# An antibody Fv against an ABM domain-containing protein

The surface this Fv covered was mostly helical: one helix rich in charged residues, with part of a second helix on one side and a short strand and loop on the other. It belonged to an ABM domain-containing protein from Alphaproteobacteria.

Target sequence: MKKLSIIRFKPKPEHYGEFVKSLKHFISLPDRKGIVDSFIMTKDEEVFSIVVRHADQLESDSKQGVEYLNTVRHMLQEYNEIDRHTIPLTGDLVE

Starting Fv: VH: QVQLVESGGGVVQPGGSLRLSCAASGFTFSSYSMHWVRQVPGKGLEWVAIIFADGDPTYYADSVQGRFTISRDNSKKTLFLRMNSLRAEDTAVYYCAKNLDEGKGGFYWGQGTLVTVSS VL: DIQMTQSPSTLSASVGDRVTITCRASQGIQKYLAWYQQKPGKAPKLLIYKASSLQSGVPSRFSGSGSGTEFTLTITSLQPEDFATYYCQQYYDSYTFGQGTKVEIK

The two are predicted to dock like this:
Amino acid sequence: MKKLSIIRFKPKPEHYGEFVKSLKHFISLPDRKGIVDSFIMTKDEEVFSIVVRHADQLESDSKQGVEYLNTVRHMLQEYNEIDRHTIPLTGDLVE
Amino acid sequence: QVQLVESGGGVVQPGGSLRLSCAASGFTFSSYSMHWVRQVPGKGLEWVAIIFADGDPTYYADSVQGRFTISRDNSKKTLFLRMNSLRAEDTAVYYCAKNLDEGKGGFYWGQGTLVTVSS
Amino acid sequence: DIQMTQSPSTLSASVGDRVTITCRASQGIQKYLAWYQQKPGKAPKLLIYKASSLQSGVPSRFSGSGSGTEFTLTITSLQPEDFATYYCQQYYDSYTFGQGTKVEIK
């Protein structure tokens, strides 16, 4: 059983290159088990991390994602007071 | 006016070590990410490393990963680059660079310091 | 990974000429591109950021345009102090620079 997550980020223009580099590094870390596929997409000023993973790894991978986010918040603009620096969307993968 | 003044360049043998310094003035040093960028004589420019405002994270170009260490002392407004296991291809003018103000991109550059790796 | 290719590598021009330099990225970088001027023995100086925004203190004869993969720097009336080497730089995914365009007196 697989989940698909789309995680939205809006980098500050002056840190855009650093953010993309850091995200590429994070998605390639070997200790992220259960990852089936991952992609980075950009549209307008936003960067989207797209991750397909096994459902039994969702909680662990989400915890790693929050830890990563906290290390890069200074590169990011806030969406609003509730979401802050990222807007996540996770659902079931339709195969 | 932003001023970045590099020092510590010189001639060193392959396998040697060197530490570069950059003295910063004219801006709130502790509020900005800082970079090293190098220019190989007669060739192009290559970004080397970044350190964020409070000292981490740090990121490096693949060509120097594991050999170079970027650091800063915000109280002394100084940026450092420790270079170990130097190779001939590390020969370049090394520039200290500052990110421009928010909403922009690109760098403000220091004067550069020459590092020559030669036997 | 993103390669930046400038053309021409060298350009001969006279004072008063209109000069155009192009920069091509190996993949789309939106507008995350900067232009620099460098004179011999000096550090690069920022001219343009975000492809078309003029840096403070840069003369209005300099302009930038483009997005995606194709970008241009234009000098509308070349002055004696504009003879230099010009570099483009992407900051979309890490940082990479073009190989430079040397503008020489004809």
């Amino acid at each position: 059983m697989k989940k698909l997550s789309i995680i939205r980020f809006k980098p500050k223009p002056e840190h855009y290159g650093e953010f993309v580099k850091s995200l590429k590094h994070f998605i390639s870390l070997p200790d992220r088990k259960g990852i089936v596929d991952s992609f980075i997409m950009t549209k307008d000023e936003e960067v989207f991390s797209i991750v397909v993973r096994h459902a039994d790894q969702l909680e662990s991978d989400s915890k790693q994602g929050v830890e990563y986010l906290n290390t890069v918040r200074h590169m990011l603009q806030e969406y609003n007071e509730i979401d802050r620096h990222t807007i996540p969307l996770t659902g079931d993968l339709v195969e | 006016q932003v001023q970045l003044v590099e020092s510590g360049g010189g001639v060193v043998q392959p396998g040697g070590s060197l530490r570069l310094s950059c003295a910063a003035s004219g801006f709130t040093f502790s509020s900005y990410s800082m970079h090293w960028v190098r220019q190989v004589p007669g060739k192009g420019l290559e970004w080397v490393a970044i350190i964020f405002a409070d000292g981490d994270p740090t990121y490096y170009a693949d060509s120097v990963q594991g050999r170079f260490t970027i650091s800063r002392d915000n109280s002394k407004k100084t940026l450092f680059l420790r270079m170990n296991s130097l190779r001939a291809e590390d020969t370049a003018v090394y520039y200290c660079a500052k990110n421009l103000d928010e909403g922009k991109g690109g760098f403000y550059w220091g004067q550069g310091t020459l590092v020559t790796v030669s036997s | 990974d993103i390669q930046m290719t400038q053309s021409p590598s060298t350009l001969s021009a006279s004072v008063g000429d209109r000069v155009t330099i192009t920069c091509r990225a190996s993949q789309g970088i939106q507008k995350y591109l900067a232009w620099y001027q460098q004179k011999p023995g000096k550090a690069p100086k920022l001219l343009i950021y975000k492809a078309s925004s003029l840096q403070s203190g840069v003369p209005s004869r300099f302009s930038g345009s483009g997005s995606g993969t194709e970008f241009t720097l234009t000098i509308t009336s070349l002055q004696p102090e504009d003879f230099a080497t010009y570099y483009c730089q992407q900051y979309y995914d890490s940082y990479t620079f073009g190989q430079g365009t040397k503008v020489e007196i004809k």

Numbering runs sequentially along each chain and follows no antibody scheme. All structures and binding effects were computational predictions, and none was measured.

## CDR-L3 and its neighbours along the main helix

The first mutant paired heavy-chain E102N with light-chain D93W. E102 had sat near the like-charged target E14, while D93 had rested on target V20 and K24, forming a salt bridge with the lysine. As a result of the pair, much predicted affinity was lost. No reliable pose emerged, and losing the salt bridge may have outweighed any relief from repulsion.

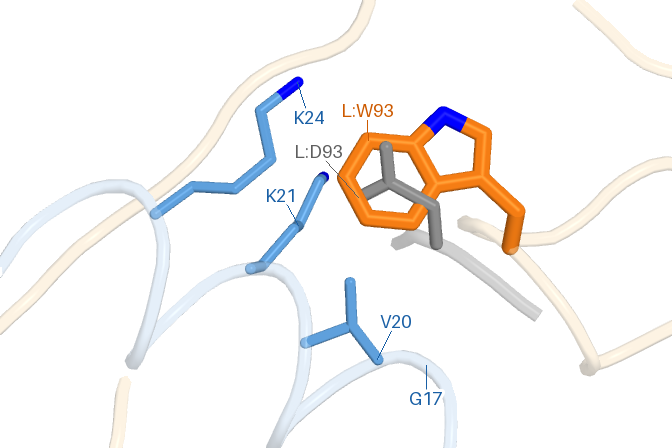
Light-chain D93W near target V20, K21 and K24, with the old side chain gray, the new one orange and target residues blue. Here and below, any dashes link polar atoms that lie close in one sampled model; a bond that most other predictions lack is treated as absent in the text.

Light-chain D93E changed that same partner of target K24 on its own. Against the starting design, it lowered predicted affinity, and the pose was uncertain. Glutamate keeps the charge but adds a methylene, so reach and geometry probably mattered here.

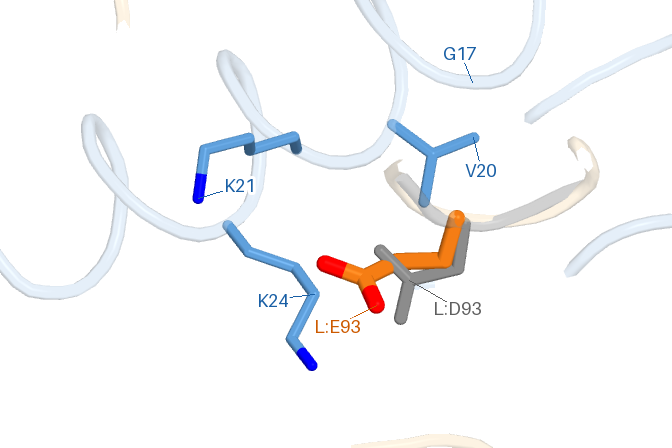
Light-chain D93E near target V20, K21 and K24.

Next came heavy-chain Y59Q and light-chain Y92W. Y59 had touched target S22 and M75, and Y92 had lain against target Y16 and T42, hydrogen-bonding to the latter. The computed outcome was a large loss. The complex could not be placed reliably, though lost ring packing at one site or excess bulk at the other could explain the result.

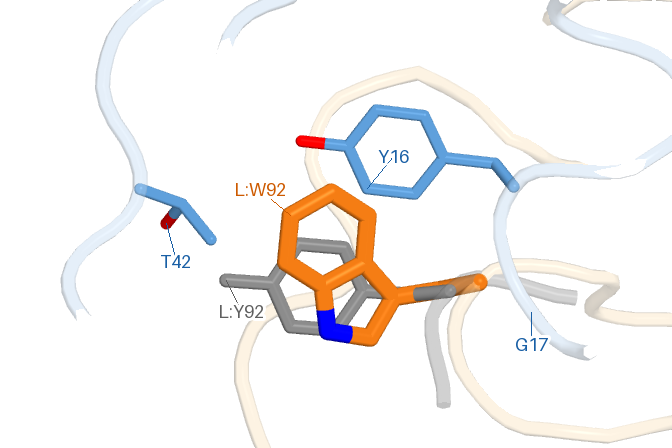
Light-chain Y92W beside target Y16, G17 and T42.

## Around the first turns of the main helix

Heavy-chain I50L and light-chain Y32F altered residues touching target E18 and target P13 and Y16, respectively. Predicted affinity turned out higher, making this the best design so far. L50 stayed on E18, and F32 kept both partners while adding target E45. Nearby, heavy-chain S33 replaced light-chain Y95 as a hydrogen-bond partner of target E18, and heavy-chain N99 bonded to the target E14 backbone. The two conservative changes may have let the interface settle differently.

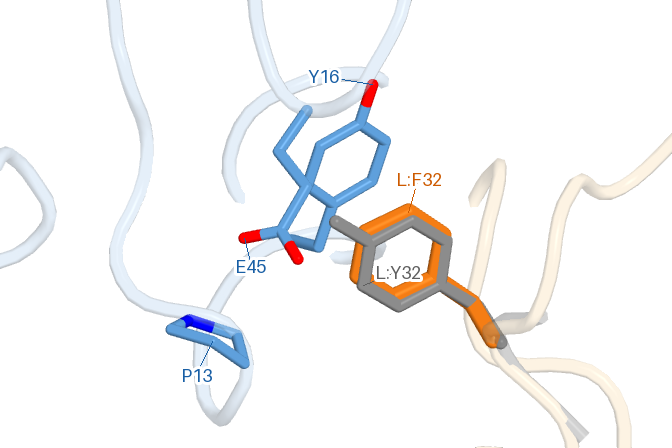
Light-chain Y32F among target P13, Y16 and E45.

Heavy-chain L100G removed a side chain that had only grazed target E14. It appeared beneficial to modelled binding and was carried forward. G100 was just as peripheral, but heavy-chain E102 now rested against E14, suggesting that glycine let CDR-H3 fit more closely.

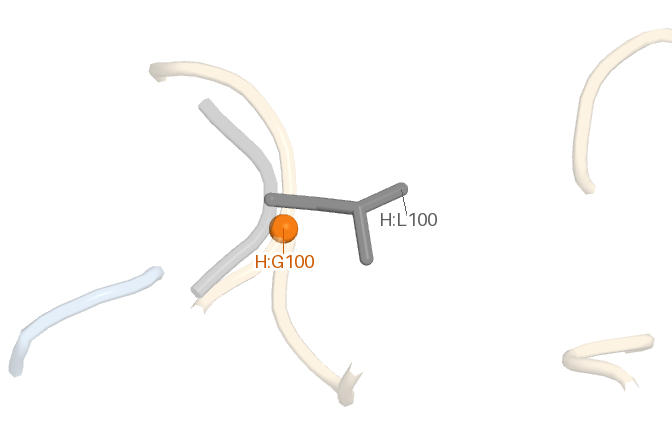
Heavy-chain L100G, with no target residue near enough to draw.

Heavy-chain S33T and light-chain Y92F changed the hydrogen-bond partners of target E18 and T42, respectively. With both in place, predicted affinity was lost. T33 kept its bond and added packing on E18, whereas F92 kept its packing but could no longer bond to T42. The missing hydroxyl was the likelier cause, although it was not tested alone.

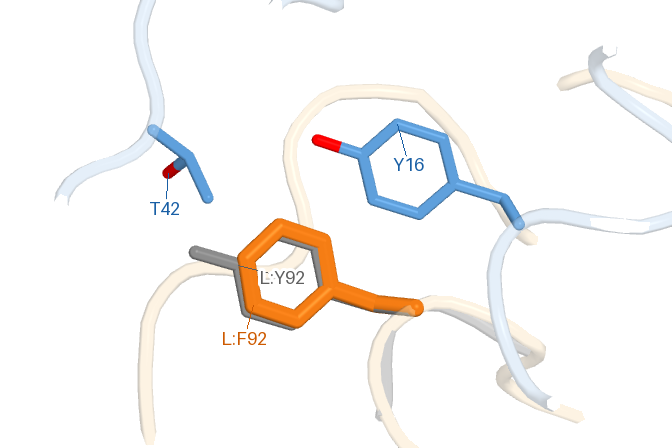
Light-chain Y92F beside target Y16 and T42.

Heavy-chain E102R and G105K placed two positive charges in CDR-H3, where E102 had leaned on target E14 and G105 had scarcely reached it. Relative to the best design so far, they sharply lowered computed affinity and left no dependable pose. E14 might seem to invite cations, but added bulk or the nearby target K10 and K12 may have opposed them.

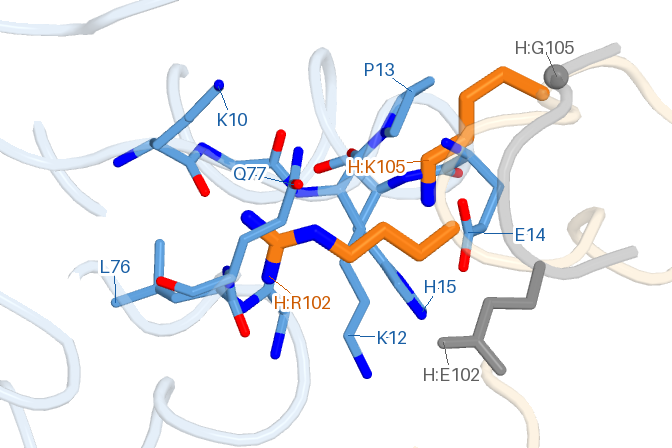
Heavy-chain E102R and G105K, overlaid on the earlier pose near target K10, K12, E14 and H15.

## The aromatic contacts and the patch around target E18

Heavy-chain F52T and light-chain F32D replaced two rings, one against target V72 and M75, the other against target P13, Y16 and E45. The predicted outcome was a large loss, without a trustworthy pose. Both flanks presumably gave up nonpolar packing, and D32 may also have repelled E45.

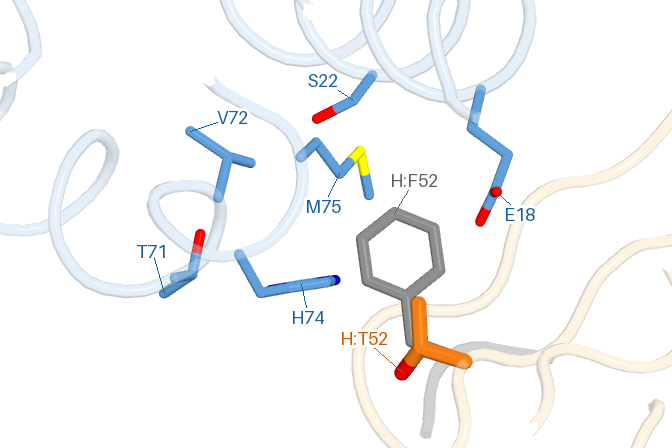
Heavy-chain F52T near target V72, H74 and M75.

Heavy-chain S33D changed a hydrogen-bond partner of target E18, and light-chain Y95F changed a ring lying on target G17. Modelled affinity came out higher, and both were kept. D33 hydrogen-bonded to target H15, while D33, F95 and heavy-chain H35 all gained packing against E18. Those contacts apparently outweighed the like charges of D33 and E18 sitting close together.

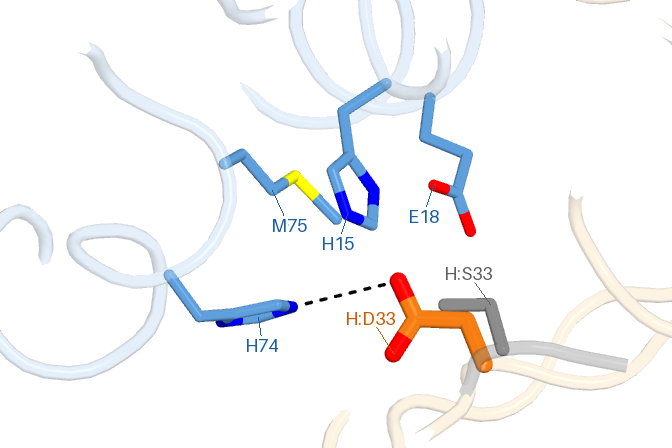
Heavy-chain S33D among target H15, E18, H74 and M75.

Light-chain Y92R and F95L replaced the rings covering target Y16 and T42 and target G17 and E18. Together they appeared highly detrimental to predicted binding. No pose was well defined, but flexible or branched side chains plausibly covered these patches less well than flat rings.

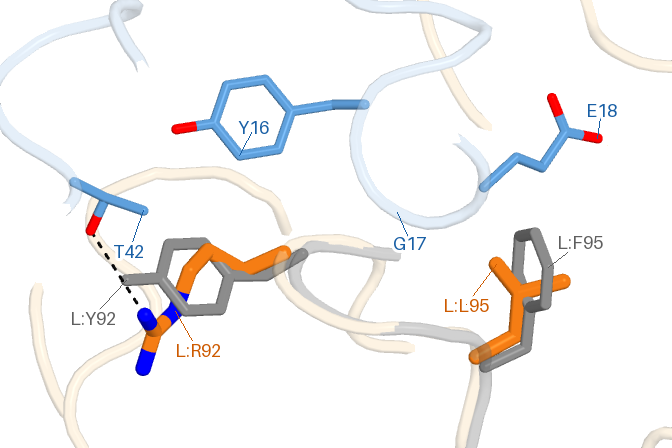
Light-chain Y92R and F95L near target Y16, G17, E18 and T42.

Heavy-chain E102Q and light-chain D93M neutralized the acids contacting target E14 and target V20 and K24. This cost a great deal of predicted affinity and left the pose unresolved. Methionine cannot form the K24 salt bridge, a likely liability consistent with the earlier D93 mutants.

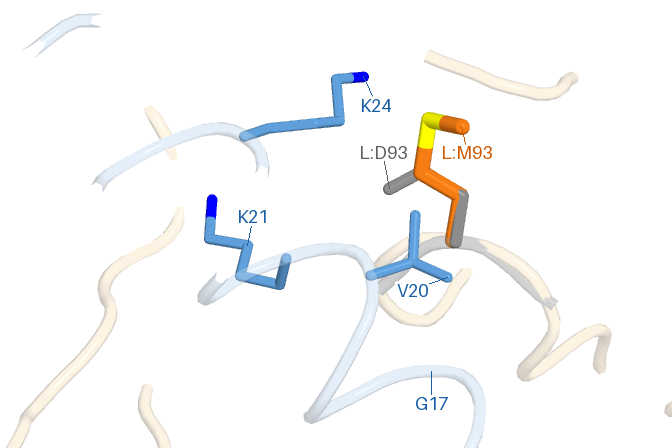
Light-chain D93M, overlaid on the earlier pose near target V20, K21 and K24.

Heavy-chain L50V and light-chain F32I put smaller hydrophobic residues at the contacts with target E18 and target P13, Y16 and E45. Compared with the best design so far, they lowered expected affinity. V50 still touched E18, but I32 retained only Y16, which suggested that a ring was needed to span that patch.

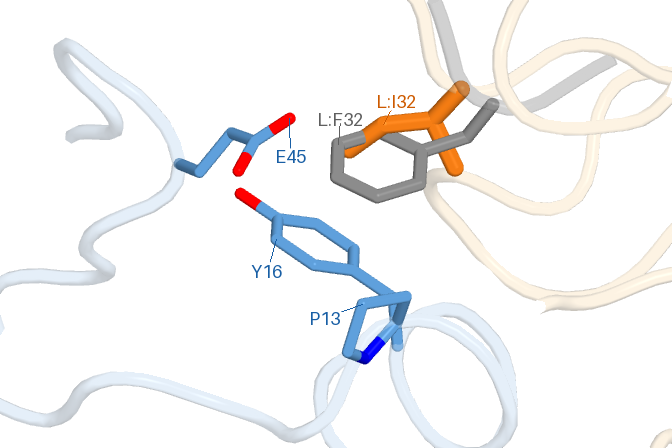
Light-chain F32I among target P13, Y16 and E45.

## In and around the CDR3 loops

Heavy-chain K104E reversed a charge at the fringe of target P13 and E14. It came with light-chain S94K, where serine had touched target K21 and shared a backbone hydrogen bond with target G17. The computed result was a large loss. No convincing pose was found, although a lysine beside K21 could bring both crowding and repulsion.

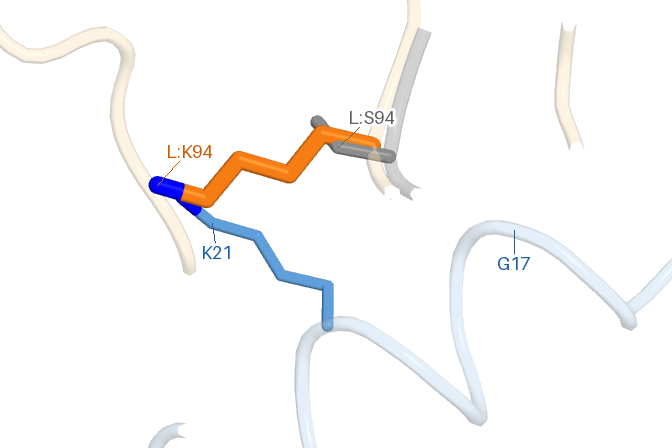
Light-chain S94K, overlaid on the earlier pose near target G17 and K21.

Heavy-chain D101R changed a residue that had only brushed target E14. Predicted affinity turned out far lower. R101 made hardly any contact either, yet heavy-chain D33 lost its packing on target E18, light-chain S94 its packing on target K21, and light-chain Q30 its hydrogen bond to target T42. The local contacts did not explain this; perhaps the aspartate supported the loop's shape.

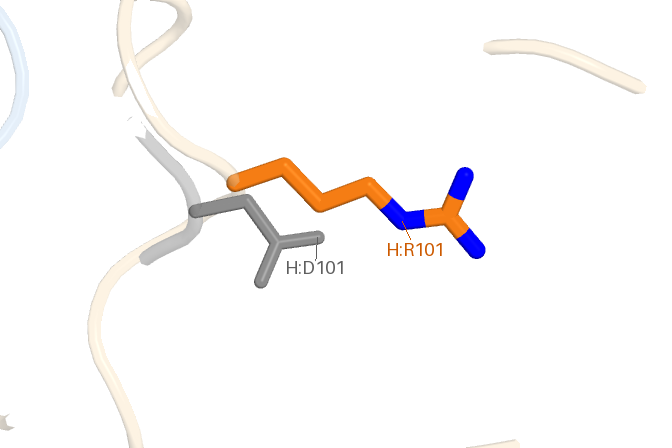
Heavy-chain D101R, with no target residue close enough to show.

Light-chain Y92P and D93E altered the neighbours that had hydrogen-bonded to target T42 and salt-bridged target K24. They appeared severely detrimental to modelled binding, and the pose was unreliable. D93E had already been unfavorable alone, and proline probably added to the damage by removing the aromatic ring and constraining the backbone.

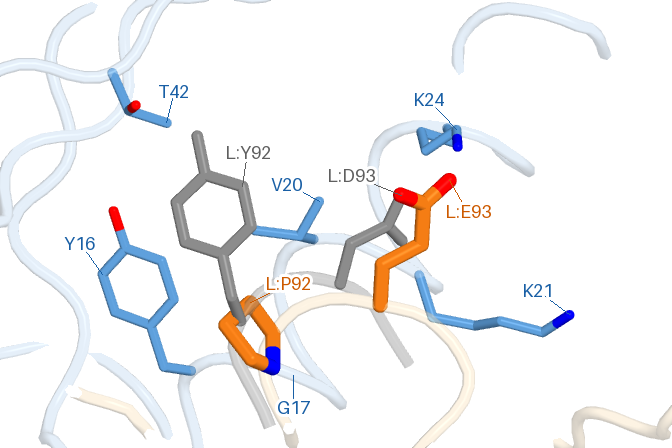
Light-chain Y92P and D93E, overlaid on the earlier pose near target Y16, V20, K24 and T42.

Heavy-chain P57V and N99I came together. P57 had no consistent target contact, while N99 had hydrogen-bonded to target H15, E18 and the E14 backbone. Predicted affinity was gained, and both were retained. V57 still lacked a steady contact, but I99 lay against E14 and E18. Packing on the glutamates' methylenes may have been worth more than hydrogen bonds that compete with water, though an indirect contribution from V57 remained possible.

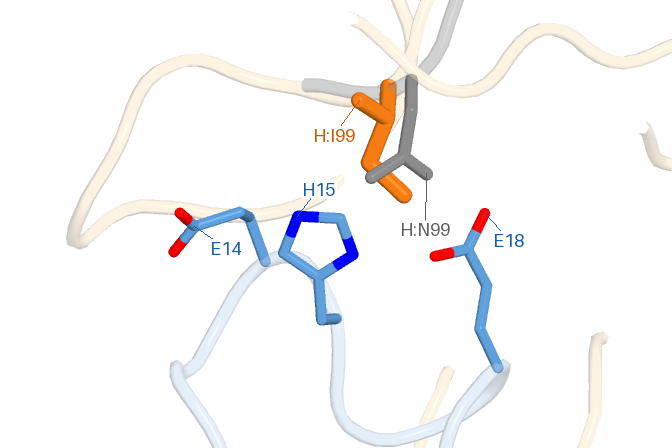
Heavy-chain N99I beside target E14, H15 and E18.

Light-chain F32K and Y91V changed the ring on target P13, Y16 and E45 and a residue whose backbone bonded to that of target G17. Against the best design so far, they greatly lowered predicted affinity, with no clear pose. Any attraction between lysine and E45 apparently could not make up for losing the two rings.

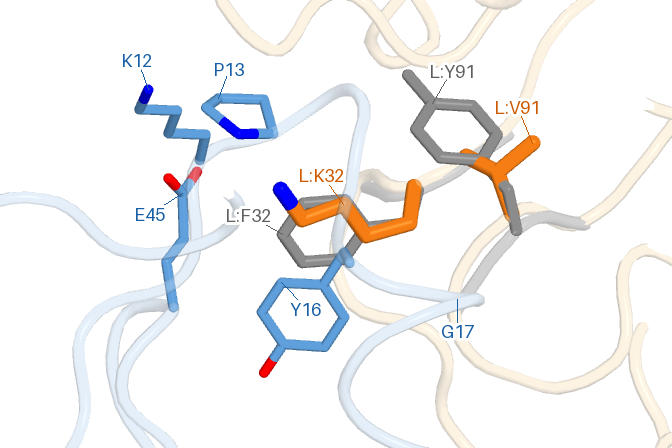
Light-chain F32K and Y91V, overlaid on the earlier pose near target P13, Y16, G17 and E45.

## The whole interface

The overall best design carried heavy-chain S33D, I50L, P57V, N99I and L100G, plus light-chain Y32F and Y95F. Its predicted binding was far better than that of the starting design, and its interface was modelled with confidence.

Final Fv: VH: QVQLVESGGGVVQPGGSLRLSCAASGFTFSSYDMHWVRQVPGKGLEWVALIFADGDVTYYADSVQGRFTISRDNSKKTLFLRMNSLRAEDTAVYYCAKIGDEGKGGFYWGQGTLVTVSS VL: DIQMTQSPSTLSASVGDRVTITCRASQGIQKFLAWYQQKPGKAPKLLIYKASSLQSGVPSRFSGSGSGTEFTLTITSLQPEDFATYYCQQYYDSFTFGQGTKVEIK

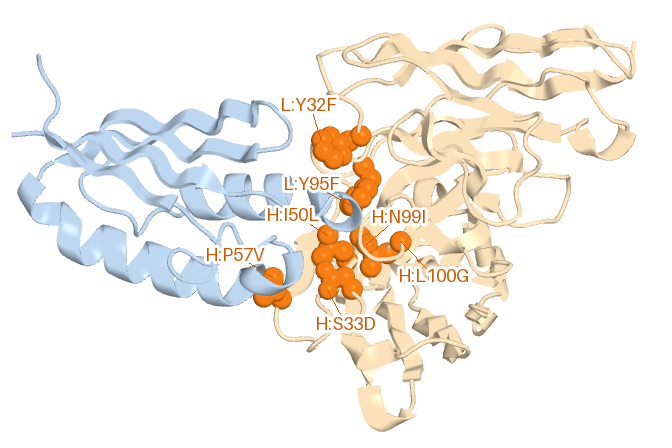
The final complex, with the target pale blue, the binder pale orange and side chains that differ from the start as orange spheres.

On the light chain, the predictions favored aspartate at 93 against target K24, where even glutamate fell short, and tyrosine at 92 to cover target Y16 and bond to T42. They also favored phenylalanines at 32 and 95, with the backbones of Y91 and S94 holding target G17.

On the heavy chain, they favored surrounding target E18 with nonpolar L50 and I99 alongside polar D33 and H35, keeping aromatic F52 on the second helix, and placing glycine at 100 beside aspartate at 101.

Most substitutions came in pairs, so the firmest single-position lessons concerned light-chain 93 and heavy-chain 100 and 101. More broadly, the predictions favored keeping the salt bridge and the contacting rings, and avoiding new lysines or arginines in the binding loops, since every mutant that introduced one fared far worse.